The target is a stress-response A/B barrel domain-containing protein from Tremellomycetes.

Target sequence: MNPVTHIVSFKFNAKASADDQAGLYRALLNLKDACKKDGKPYILSAKGGRQISKEPFHHDMQIGFILEFASSEDLDYYCDHDEAHQAFIKEWAVPERGICDGVVVLDFEEGWKGA

Starting antibody Fv (each chain numbered sequentially; H: and L: mark its heavy and light residues): VH: EVQLLESGGGLVQPGGSLRLSCAASGFVMWPHGFSWVRQAPGKGLEWVSAIIGDGDETYYADSVKGRFTISRDNSKNTLYLQMNSLRDEDTAVYYCAKLSKRGRRYRFADWGQGTLVTVSS VL: DIQMTQSPSSLSASVGDRVTITCQASQDIDDNLNWYQQRPGKAPKLLIFEADELHTGVPSRFSGSGSGTDFTFTISSLQPEDIATYYCQQTYEFPWTFGQGTKLEIK

Predicted complex (target, then binder):
């Protein structure tokens, strides 16, 4: 089983208050503690922060997160079944919540040789 | 935990219309793709339609293009299949399925129980 | 369109037997192949994805292998509850297509 890195970033719209932005940020980081599989936490680490790059290639993403999983099976569970993750999506990320204009997700396993 | 429940099947005449619903529960629908698959009596599985991606891109089997429309209402946690201009060969049990993916590889991870559509004079 | 051809169309085997079903794609689909089990009167159930990955909760007697055009599904020791029709499926390109199915019966 290979570890998986889950990268997610958000672009807020003009209607997202500072409290909305802080709420989403803290709620996503809290998933490390809140997400359980068979009653046990399974997210290995969670980091996040504001976009501070001066390079122009950020595509207007405003915050970013890195979550680490022990396996793609754990990431699949996170995406497909985890109740805390589902509650996060419903409260913060769904279009009808009206604070996000975009989400970018990249997932990868180490060990790719480039070809 | 993930549950899918199809409804709206029944008996309809050729040329008629029917709308199938798939009620989703136990998960938030919005980030996931969905598909309809059908099975004629005594026959194998036939993919019908899918709705995927952040723009709700829709795709159809050639046998149903122009007649069937897949859609969803995320606020009601419901997937739909609008079936128009129905034909005898559309008679089947219709299943909805929730998609899981890695990259561009999709799999039908969760299925409903199916709803029977019979097209007959 | 990518055609998926399963062999055999049906087979009978005894409890405890090793069972092998093959699936051939009409073009290279890498490992983008899934296997489903459909028990009589029930909805299909995912067993294997990406040719050889076991879906959560699926017993380890089920396995898959292959890439490109030739794929194999194996039950290492047949159990009575494995009576079903088995389908392969590609999702490499639209339209997504299933094999015609393999009906498995107990002798």
């Amino acid at each position: 089983m290979n570890p998986v890195t889950h990268i997610v970033s958000f672009k807020f719209n003009a209607k997202a208050s500072a409290d909305d932005q802080a709420g989403l940020y803290r709620a996503l980081l809290n998933l490390k503690d809140a997400c359980k599989k068979d009653g046990k936490p399974y997210i290995l680490s969670a980091k996040g922060g504001r976009q501070i790059s001066k390079e122009p290639f950020h595509h207007d993403m405003q915050i970013g997160f890195i979550l680490e999983f022990a396996s793609s099976e754990d990431l699949d569970y996170y995406c497909d079944h985890d109740e805390a993750h589902q509650a996060f999506i419903k409260e913060w990320a769904v279009p009808e919540r009206g604070i996000c204009d975009g989400v970018v997700v990249l997932d990868f396993e180490e060990g790719w040789k480039g070809a | 935990e993930v549950q899918l429940l199809e409804s709206g099947g029944g008996l309809v005449q050729p040329g008629g219309s029917l709308r199938l619903s798939c009620a989703a529960s136990g998960f938030v629908m919005w980030p996931h793709g969905f598909s309809w698959v059908r099975q004629a009596p005594g026959k194998g599985l036939e993919w019908v339609s899918a709705i995927i991606g952040d723009g709700d891109e829709t795709y159809y089997a050639d046998s149903v293009k122009g007649r069937f429309t897949i859609s969803r209402d995320n606020s009601k946690n419901t997937l739909y299949l609008q079936m128009n201009s129905l034909r005898d060969e559309d008679t089947a049990v219709y299943y909805c399925a929730k998609l899981s993916k890695r990259g561009r590889r999709y799999r039908f991870a969760d299925w409903g129980q199916g709803t029977l559509v019979t097209v007959s004079s | 369109d990518i055609q998926m051809t399963q062999s055999p169309s049906s087979l009978s085997a005894s409890v405890g037997d090793r069972v092998t079903i093959t699936c051939q794609a009409s073009q290279d689909i890498d490992d983008n192949l899934n296997w489903y089990q459909q028990r009589p009167g029930k909805a299909p159930k995912l067993l294997i994805f990406e040719a050889d990955e076991l879906h959560t909760g699926v017993p380890s007697r089920f396995s898959g292998s292959g890439s490109g055009t030739d794929f194999t599904f194996t039950i290492s020791s047949l159990q009575p509850e494995d009576i079903a029709t088995y389908y392969c499926q590609q999702t490499y390109e639209f339209p997504w297509t299933f094999g015609q199915g393999t009906k498995l019966e107990i002798k």

Every structure and effect described here comes from computational prediction, not measurement.

What happens if L:His55, a CDR-L2 residue with no stable target contact, is changed to Tyr?

Prediction: The substitution is predicted to be neutral, so the starting design remains the incumbent, the best so far. The tyrosine only grazes target His81, probably too lightly to matter.

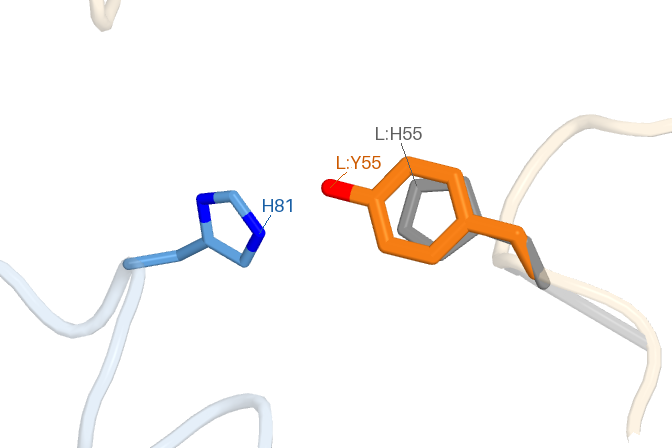
L:His55 to Tyr near target His81, with the old side chain gray, the new one orange and the target blue. These views use one predicted model apiece and draw its polar contacts as dashes; only those that persist from model to model count as bonds in the text.

H:Ser100 in CDR-H3 hydrogen-bonds to target Asp80. How does H:Ser100 to Phe fare?

Prediction: It is expected to hurt greatly, and Ser stays. The mutant cannot be placed reliably on the target. Phenylalanine has no hydroxyl to offer the carboxylate, and its bulk may fit poorly.

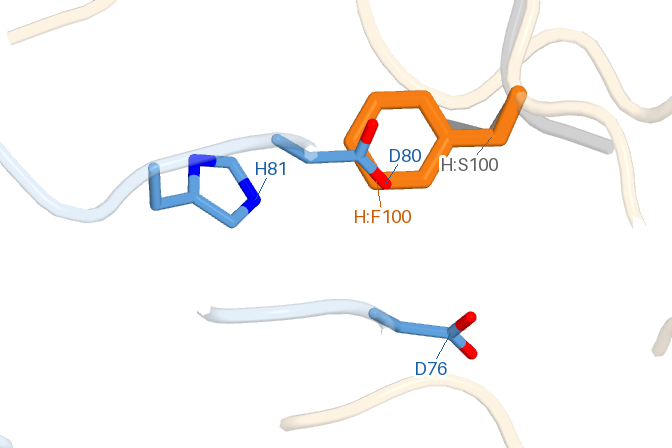
H:Ser100 to Phe, overlaid on the earlier design's pose, with target Asp76, Asp80 and His81.

H:Arg102 in CDR-H3 forms a salt bridge with target Asp76 and a hydrogen bond with Ser72. What follows from H:Arg102 to Ser?

Prediction: The modelled interface deteriorates sharply, and the incumbent stands. No dependable binding arrangement emerges, plausibly because a short, uncharged serine cannot replace arginine's reach and charge.

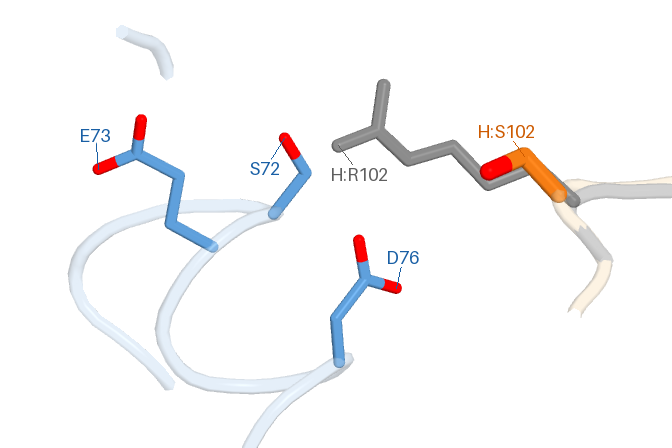
H:Arg102 to Ser, with target Ser72, Glu73 and Asp76.

H:His32 in CDR-H1 lightly brushes target Cys79, Asp80 and Gln86. What does H:His32 to Tyr do?

Prediction: It is predicted to improve binding, and this mutant becomes the incumbent. Tyrosine hydrogen-bonds to target Gln86 and the backbone of Cys79, suggesting that its longer side chain closes a gap. The gain comes even though H:Arg102 loses its hydrogen bond to target Ser72.

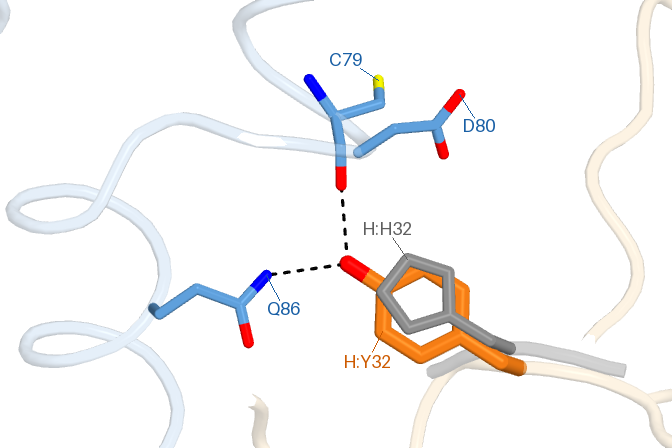
H:His32 to Tyr, with target Cys79, Asp80 and Gln86.

H:Trp30 in CDR-H1 lies against target Ile89, Ala93, Val94 and Pro95. What is the effect of H:Trp30 to Tyr?

Prediction: The change is predicted to be highly deleterious and is dropped. The mutant's placement is uncertain. A smaller, more polar ring probably cannot cover this hydrophobic patch as the indole does.

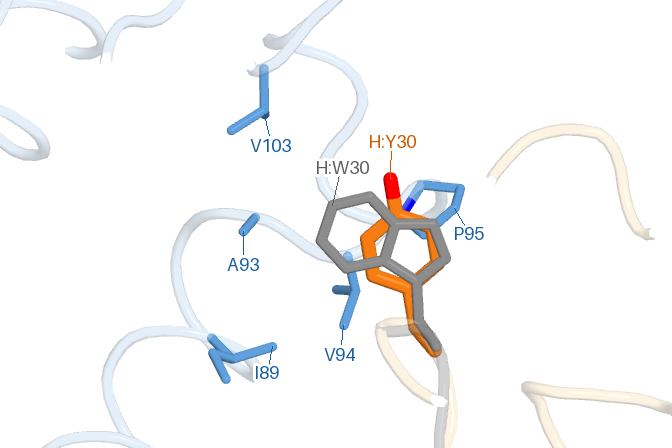
H:Trp30 to Tyr, with target Ile89, Ala93, Val94 and Pro95.

With H:Tyr32 in place, H:Ser100 still hydrogen-bonds to target Asp80. What does H:Ser100 to Phe do in this background?

Prediction: It is again expected to hurt badly, so Ser remains. No reliable complex results, and the bonds from H:Tyr32 apparently cannot compensate.

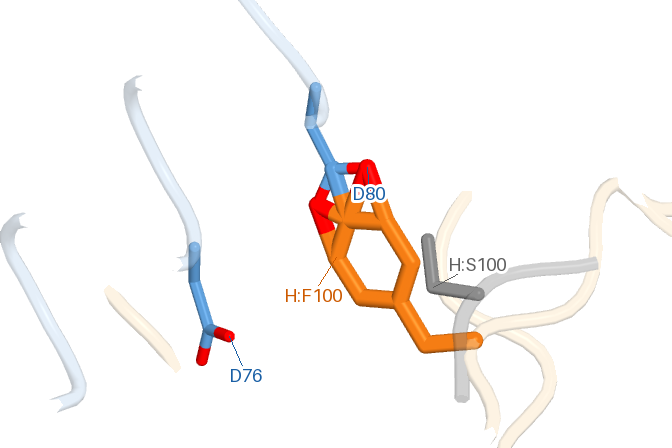
H:Ser100 to Phe, with target Asp76 and Asp80.

H:Val28 in CDR-H1 rests on target Ile89 and Lys90, while its backbone hydrogen-bonds to target Gln86. How does H:Val28 to Asn fare?

Prediction: It is predicted to impair binding severely, and Val is retained. The antibody has no well-defined position on the target. Asparagine could supply the same backbone bond, so the likelier problem is a polar amide against nonpolar surface.

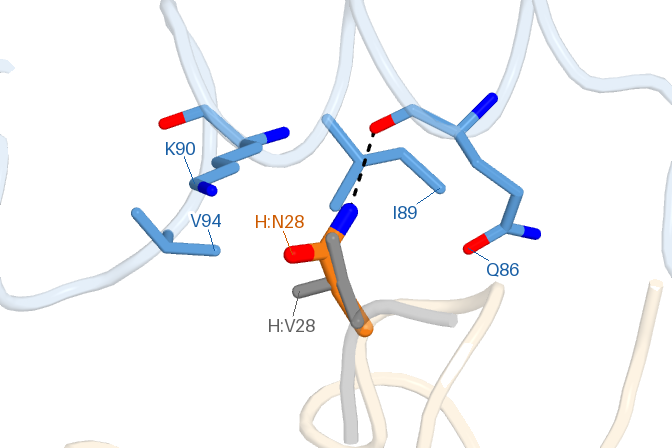
H:Val28 to Asn, with target Gln86, Ile89, Lys90 and Val94.

L:Thr56 in CDR-L2 makes no consistent contact with the target. What comes of L:Thr56 to Leu?

Prediction: The modelled interface improves, and L:Leu56 joins H:Tyr32 in the incumbent. Leucine settles against target Tyr77 and His81. Its longer, nonpolar side chain seems to reach ring surfaces that threonine left unused.

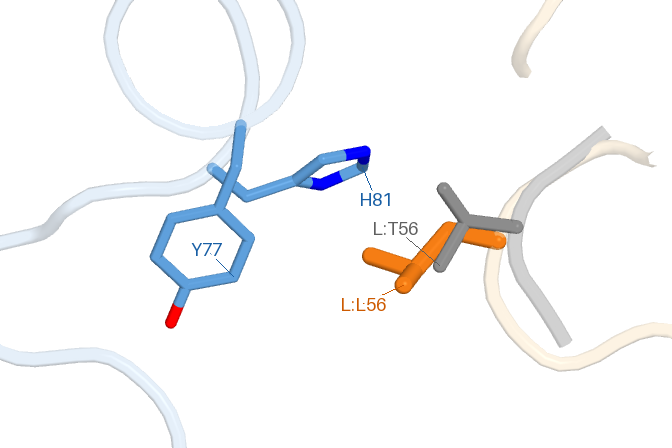
L:Thr56 to Leu, with target Tyr77 and His81.

H:Lys98 in CDR-H3 began with a salt bridge to target Asp80 but only skims it in the incumbent. What does H:Lys98 to Arg bring?

Prediction: This substitution is predicted to be beneficial and is carried forward. Arginine hydrogen-bonds to the backbone of target Asp80. The guanidinium group keeps the positive charge, and its extra reach and donors likely allow the new bond.

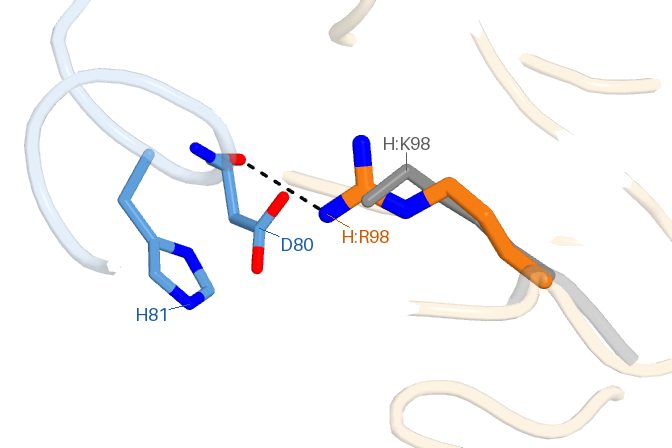
H:Lys98 to Arg, with target Asp80 and His81.

The incumbent has gained L:Leu56 and H:Arg98, and H:Ser100 keeps its hydrogen bond to target Asp80. How does H:Ser100 to Phe fare now?

Prediction: It is predicted to be harmful and is not adopted. The ring lies against target Asp80 and His81, but the serine's hydrogen bond is gone, as is the bond from H:Arg98 to the target backbone. Packing appears to be a poor trade for these polar contacts.

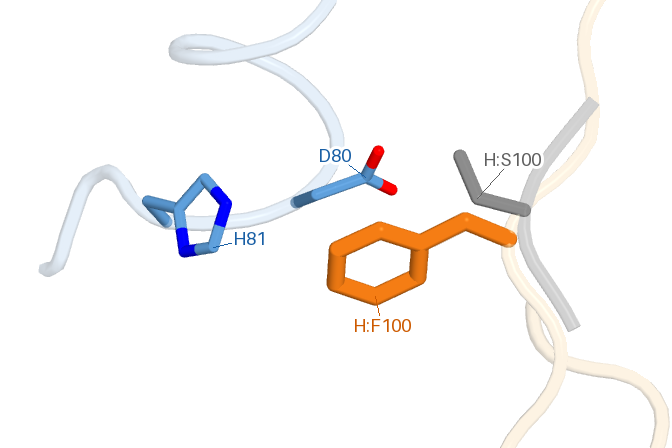
H:Ser100 to Phe, with target Asp80 and His81.

H:Phe27 in CDR-H1 has only marginal contact with target Gln86. What results from H:Phe27 to Tyr?

Prediction: The added hydroxyl is expected to hurt, leaving the incumbent unchanged. Tyrosine actually sits more fully against target Gln86, so the contacts do not explain the decline.

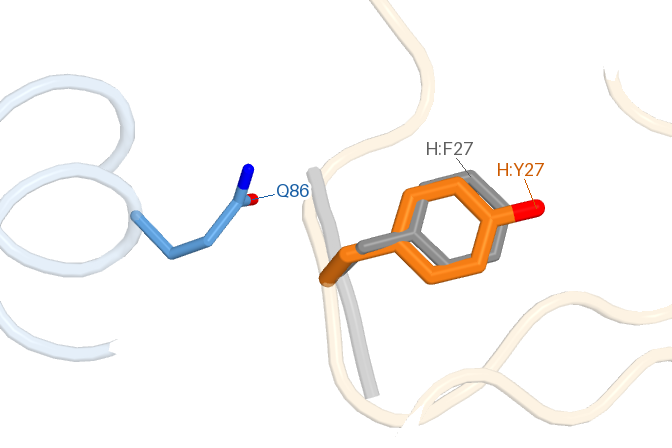
H:Phe27 to Tyr, with target Gln86.

H:Gly103 in CDR-H3 has no lasting target contact. What is the effect of H:Gly103 to Arg?

Prediction: The modelled interface deteriorates, and Gly stays. Arginine finds no steady partner, while L:Leu56 loses its contact with target His81. Glycine may permit a loop shape that a large side chain disturbs.

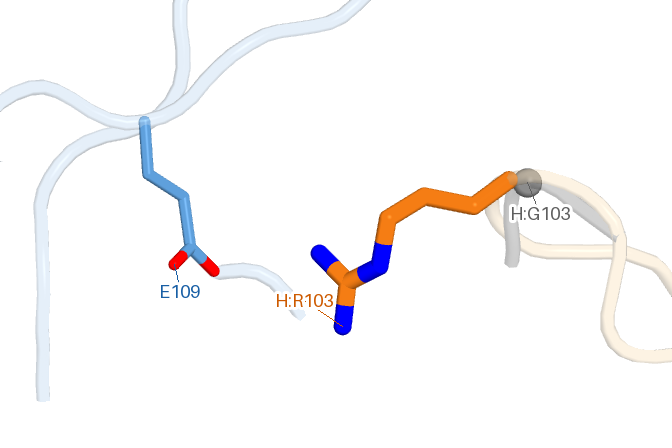
H:Gly103 to Arg, with target Glu109.

In the incumbent, H:Arg102 retains its salt bridge to target Asp76. What happens with H:Arg102 to Tyr?

Prediction: It is predicted to be very harmful and is discarded. The salt bridge disappears, and tyrosine merely brushes target Glu109. Since neither small Ser nor large Tyr replaces Arg, positive charge is probably what counts here.

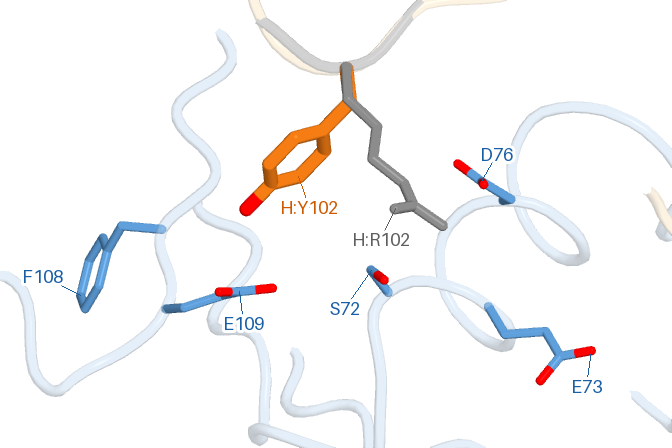
H:Arg102 to Tyr, with target Ser72, Glu73, Asp76, Phe108 and Glu109.

The framework residue L:Phe49 just reaches target Asp76. What follows from L:Phe49 to Gly?

Prediction: Removing the ring is predicted to impair binding, so Phe is kept. Glycine makes no stable contact, and L:Glu53 now lies close to the similarly charged target Asp76. Repulsion, or lost support for nearby loops, may be responsible.

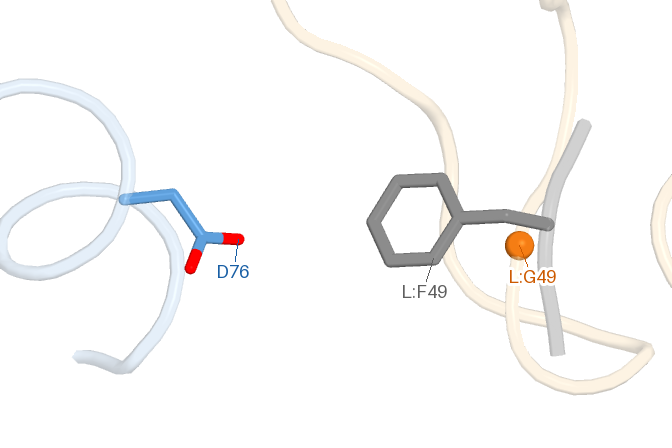
L:Phe49 to Gly, with target Asp76.

H:Arg107 in CDR-H3 also forms a salt bridge with target Asp76. How does H:Arg107 to Gln fare?

Prediction: The modelled interface deteriorates greatly, and the incumbent holds. Glutamine has no consistent target contact, though L:Leu56 gains one with target Glu73. The shorter, neutral amide is likely no substitute for a second arginine at this aspartate.

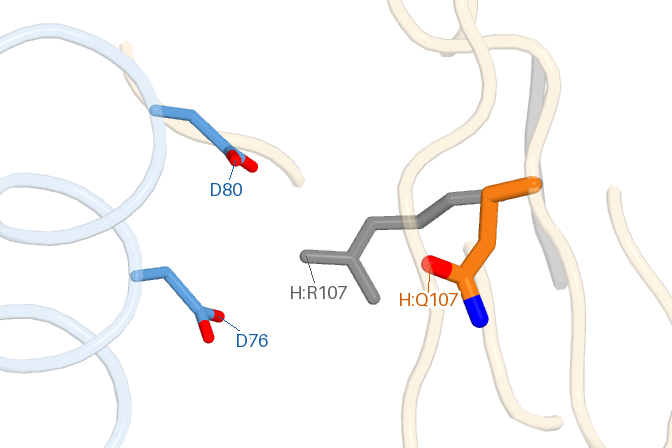
H:Arg107 to Gln, with target Asp76 and Asp80.

H:Phe27 still only grazes target Gln86. What does H:Phe27 to Leu do?

Prediction: It is predicted to be deleterious and is set aside. Leucine touches target Gln86 just as lightly, while H:Arg98 trades its bond to the backbone of target Asp80 for a salt bridge. Together with the Tyr mutant, this suggests that phenylalanine helps position the loops.

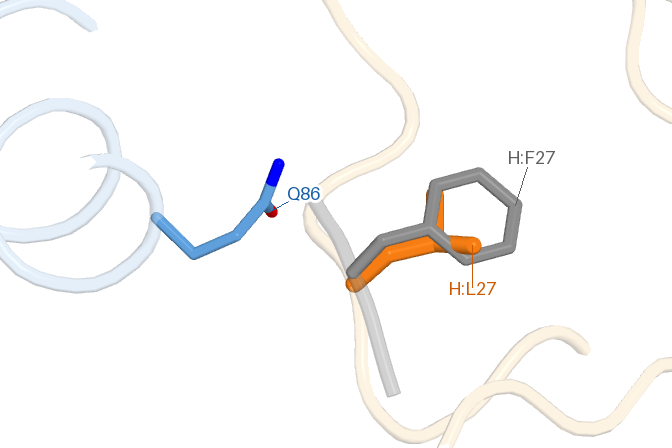
H:Phe27 to Leu, with target Gln86.

L:Phe49 has only glancing contact with target Asp76. What comes of L:Phe49 to Arg?

Prediction: The substitution is expected to hurt, and Phe remains. Arginine forms a salt bridge with target Asp76, but L:Leu56 loses target His81 and picks up Glu73. As with Gly, losing the ring may unsettle its neighbours, at a cost the new charge pair does not repay.

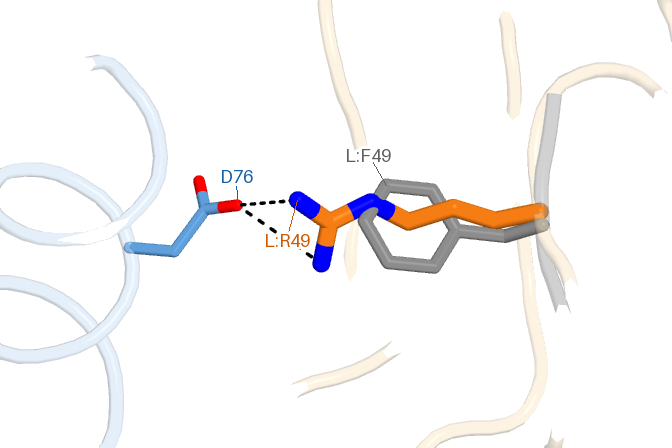
L:Phe49 to Arg, with target Asp76.

The best design overall combines H:His32 to Tyr, L:Thr56 to Leu and H:Lys98 to Arg. It is predicted to bind far better than the starting antibody, and its interface is modelled with confidence.

Final sequence: VH: EVQLLESGGGLVQPGGSLRLSCAASGFVMWPYGFSWVRQAPGKGLEWVSAIIGDGDETYYADSVKGRFTISRDNSKNTLYLQMNSLRDEDTAVYYCARLSKRGRRYRFADWGQGTLVTVSS VL: DIQMTQSPSSLSASVGDRVTITCQASQDIDDNLNWYQQRPGKAPKLLIFEADELHLGVPSRFSGSGSGTDFTFTISSLQPEDIATYYCQQTYEFPWTFGQGTKLEIK

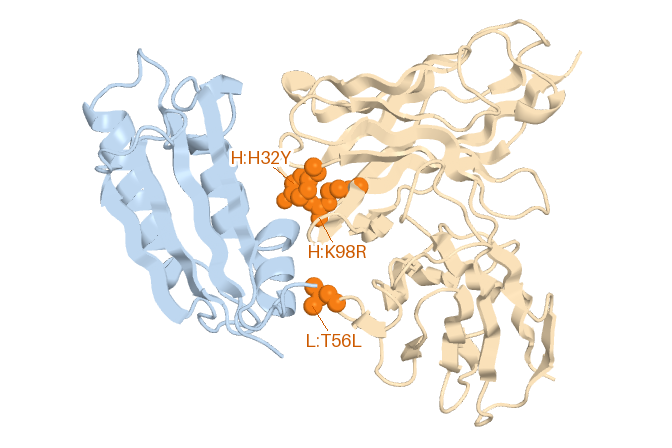
The final complex, with the target pale blue, the binder pale orange and the substituted side chains as orange spheres.

The predictions favor a binder that meets the target's acidic helix with charge and hydrogen bonds. H:Arg102 and H:Arg107 pair with target Asp76, the small hydroxyl side chain of H:Ser100 serves target Asp80, and H:Arg98 reaches that residue's backbone. H:Tyr32 adds bonds to target Gln86 and the Cys79 backbone.

They also favor nonpolar cover around those bonds. The broad ring of H:Trp30 spans target Ile89, Ala93, Val94 and Pro95, with H:Val28 and H:Pro31 also on Ile89, while L:Leu56 covers target Tyr77 and His81.

Changes to avoid are neutralizing either arginine at target Asp76, making H:Val28 or H:Trp30 more polar, and putting bulk at H:Ser100 or H:Gly103. H:Phe27 and L:Phe49 are best kept despite their slight contacts, since even replacements that gain packing or a salt bridge are predicted to impair binding.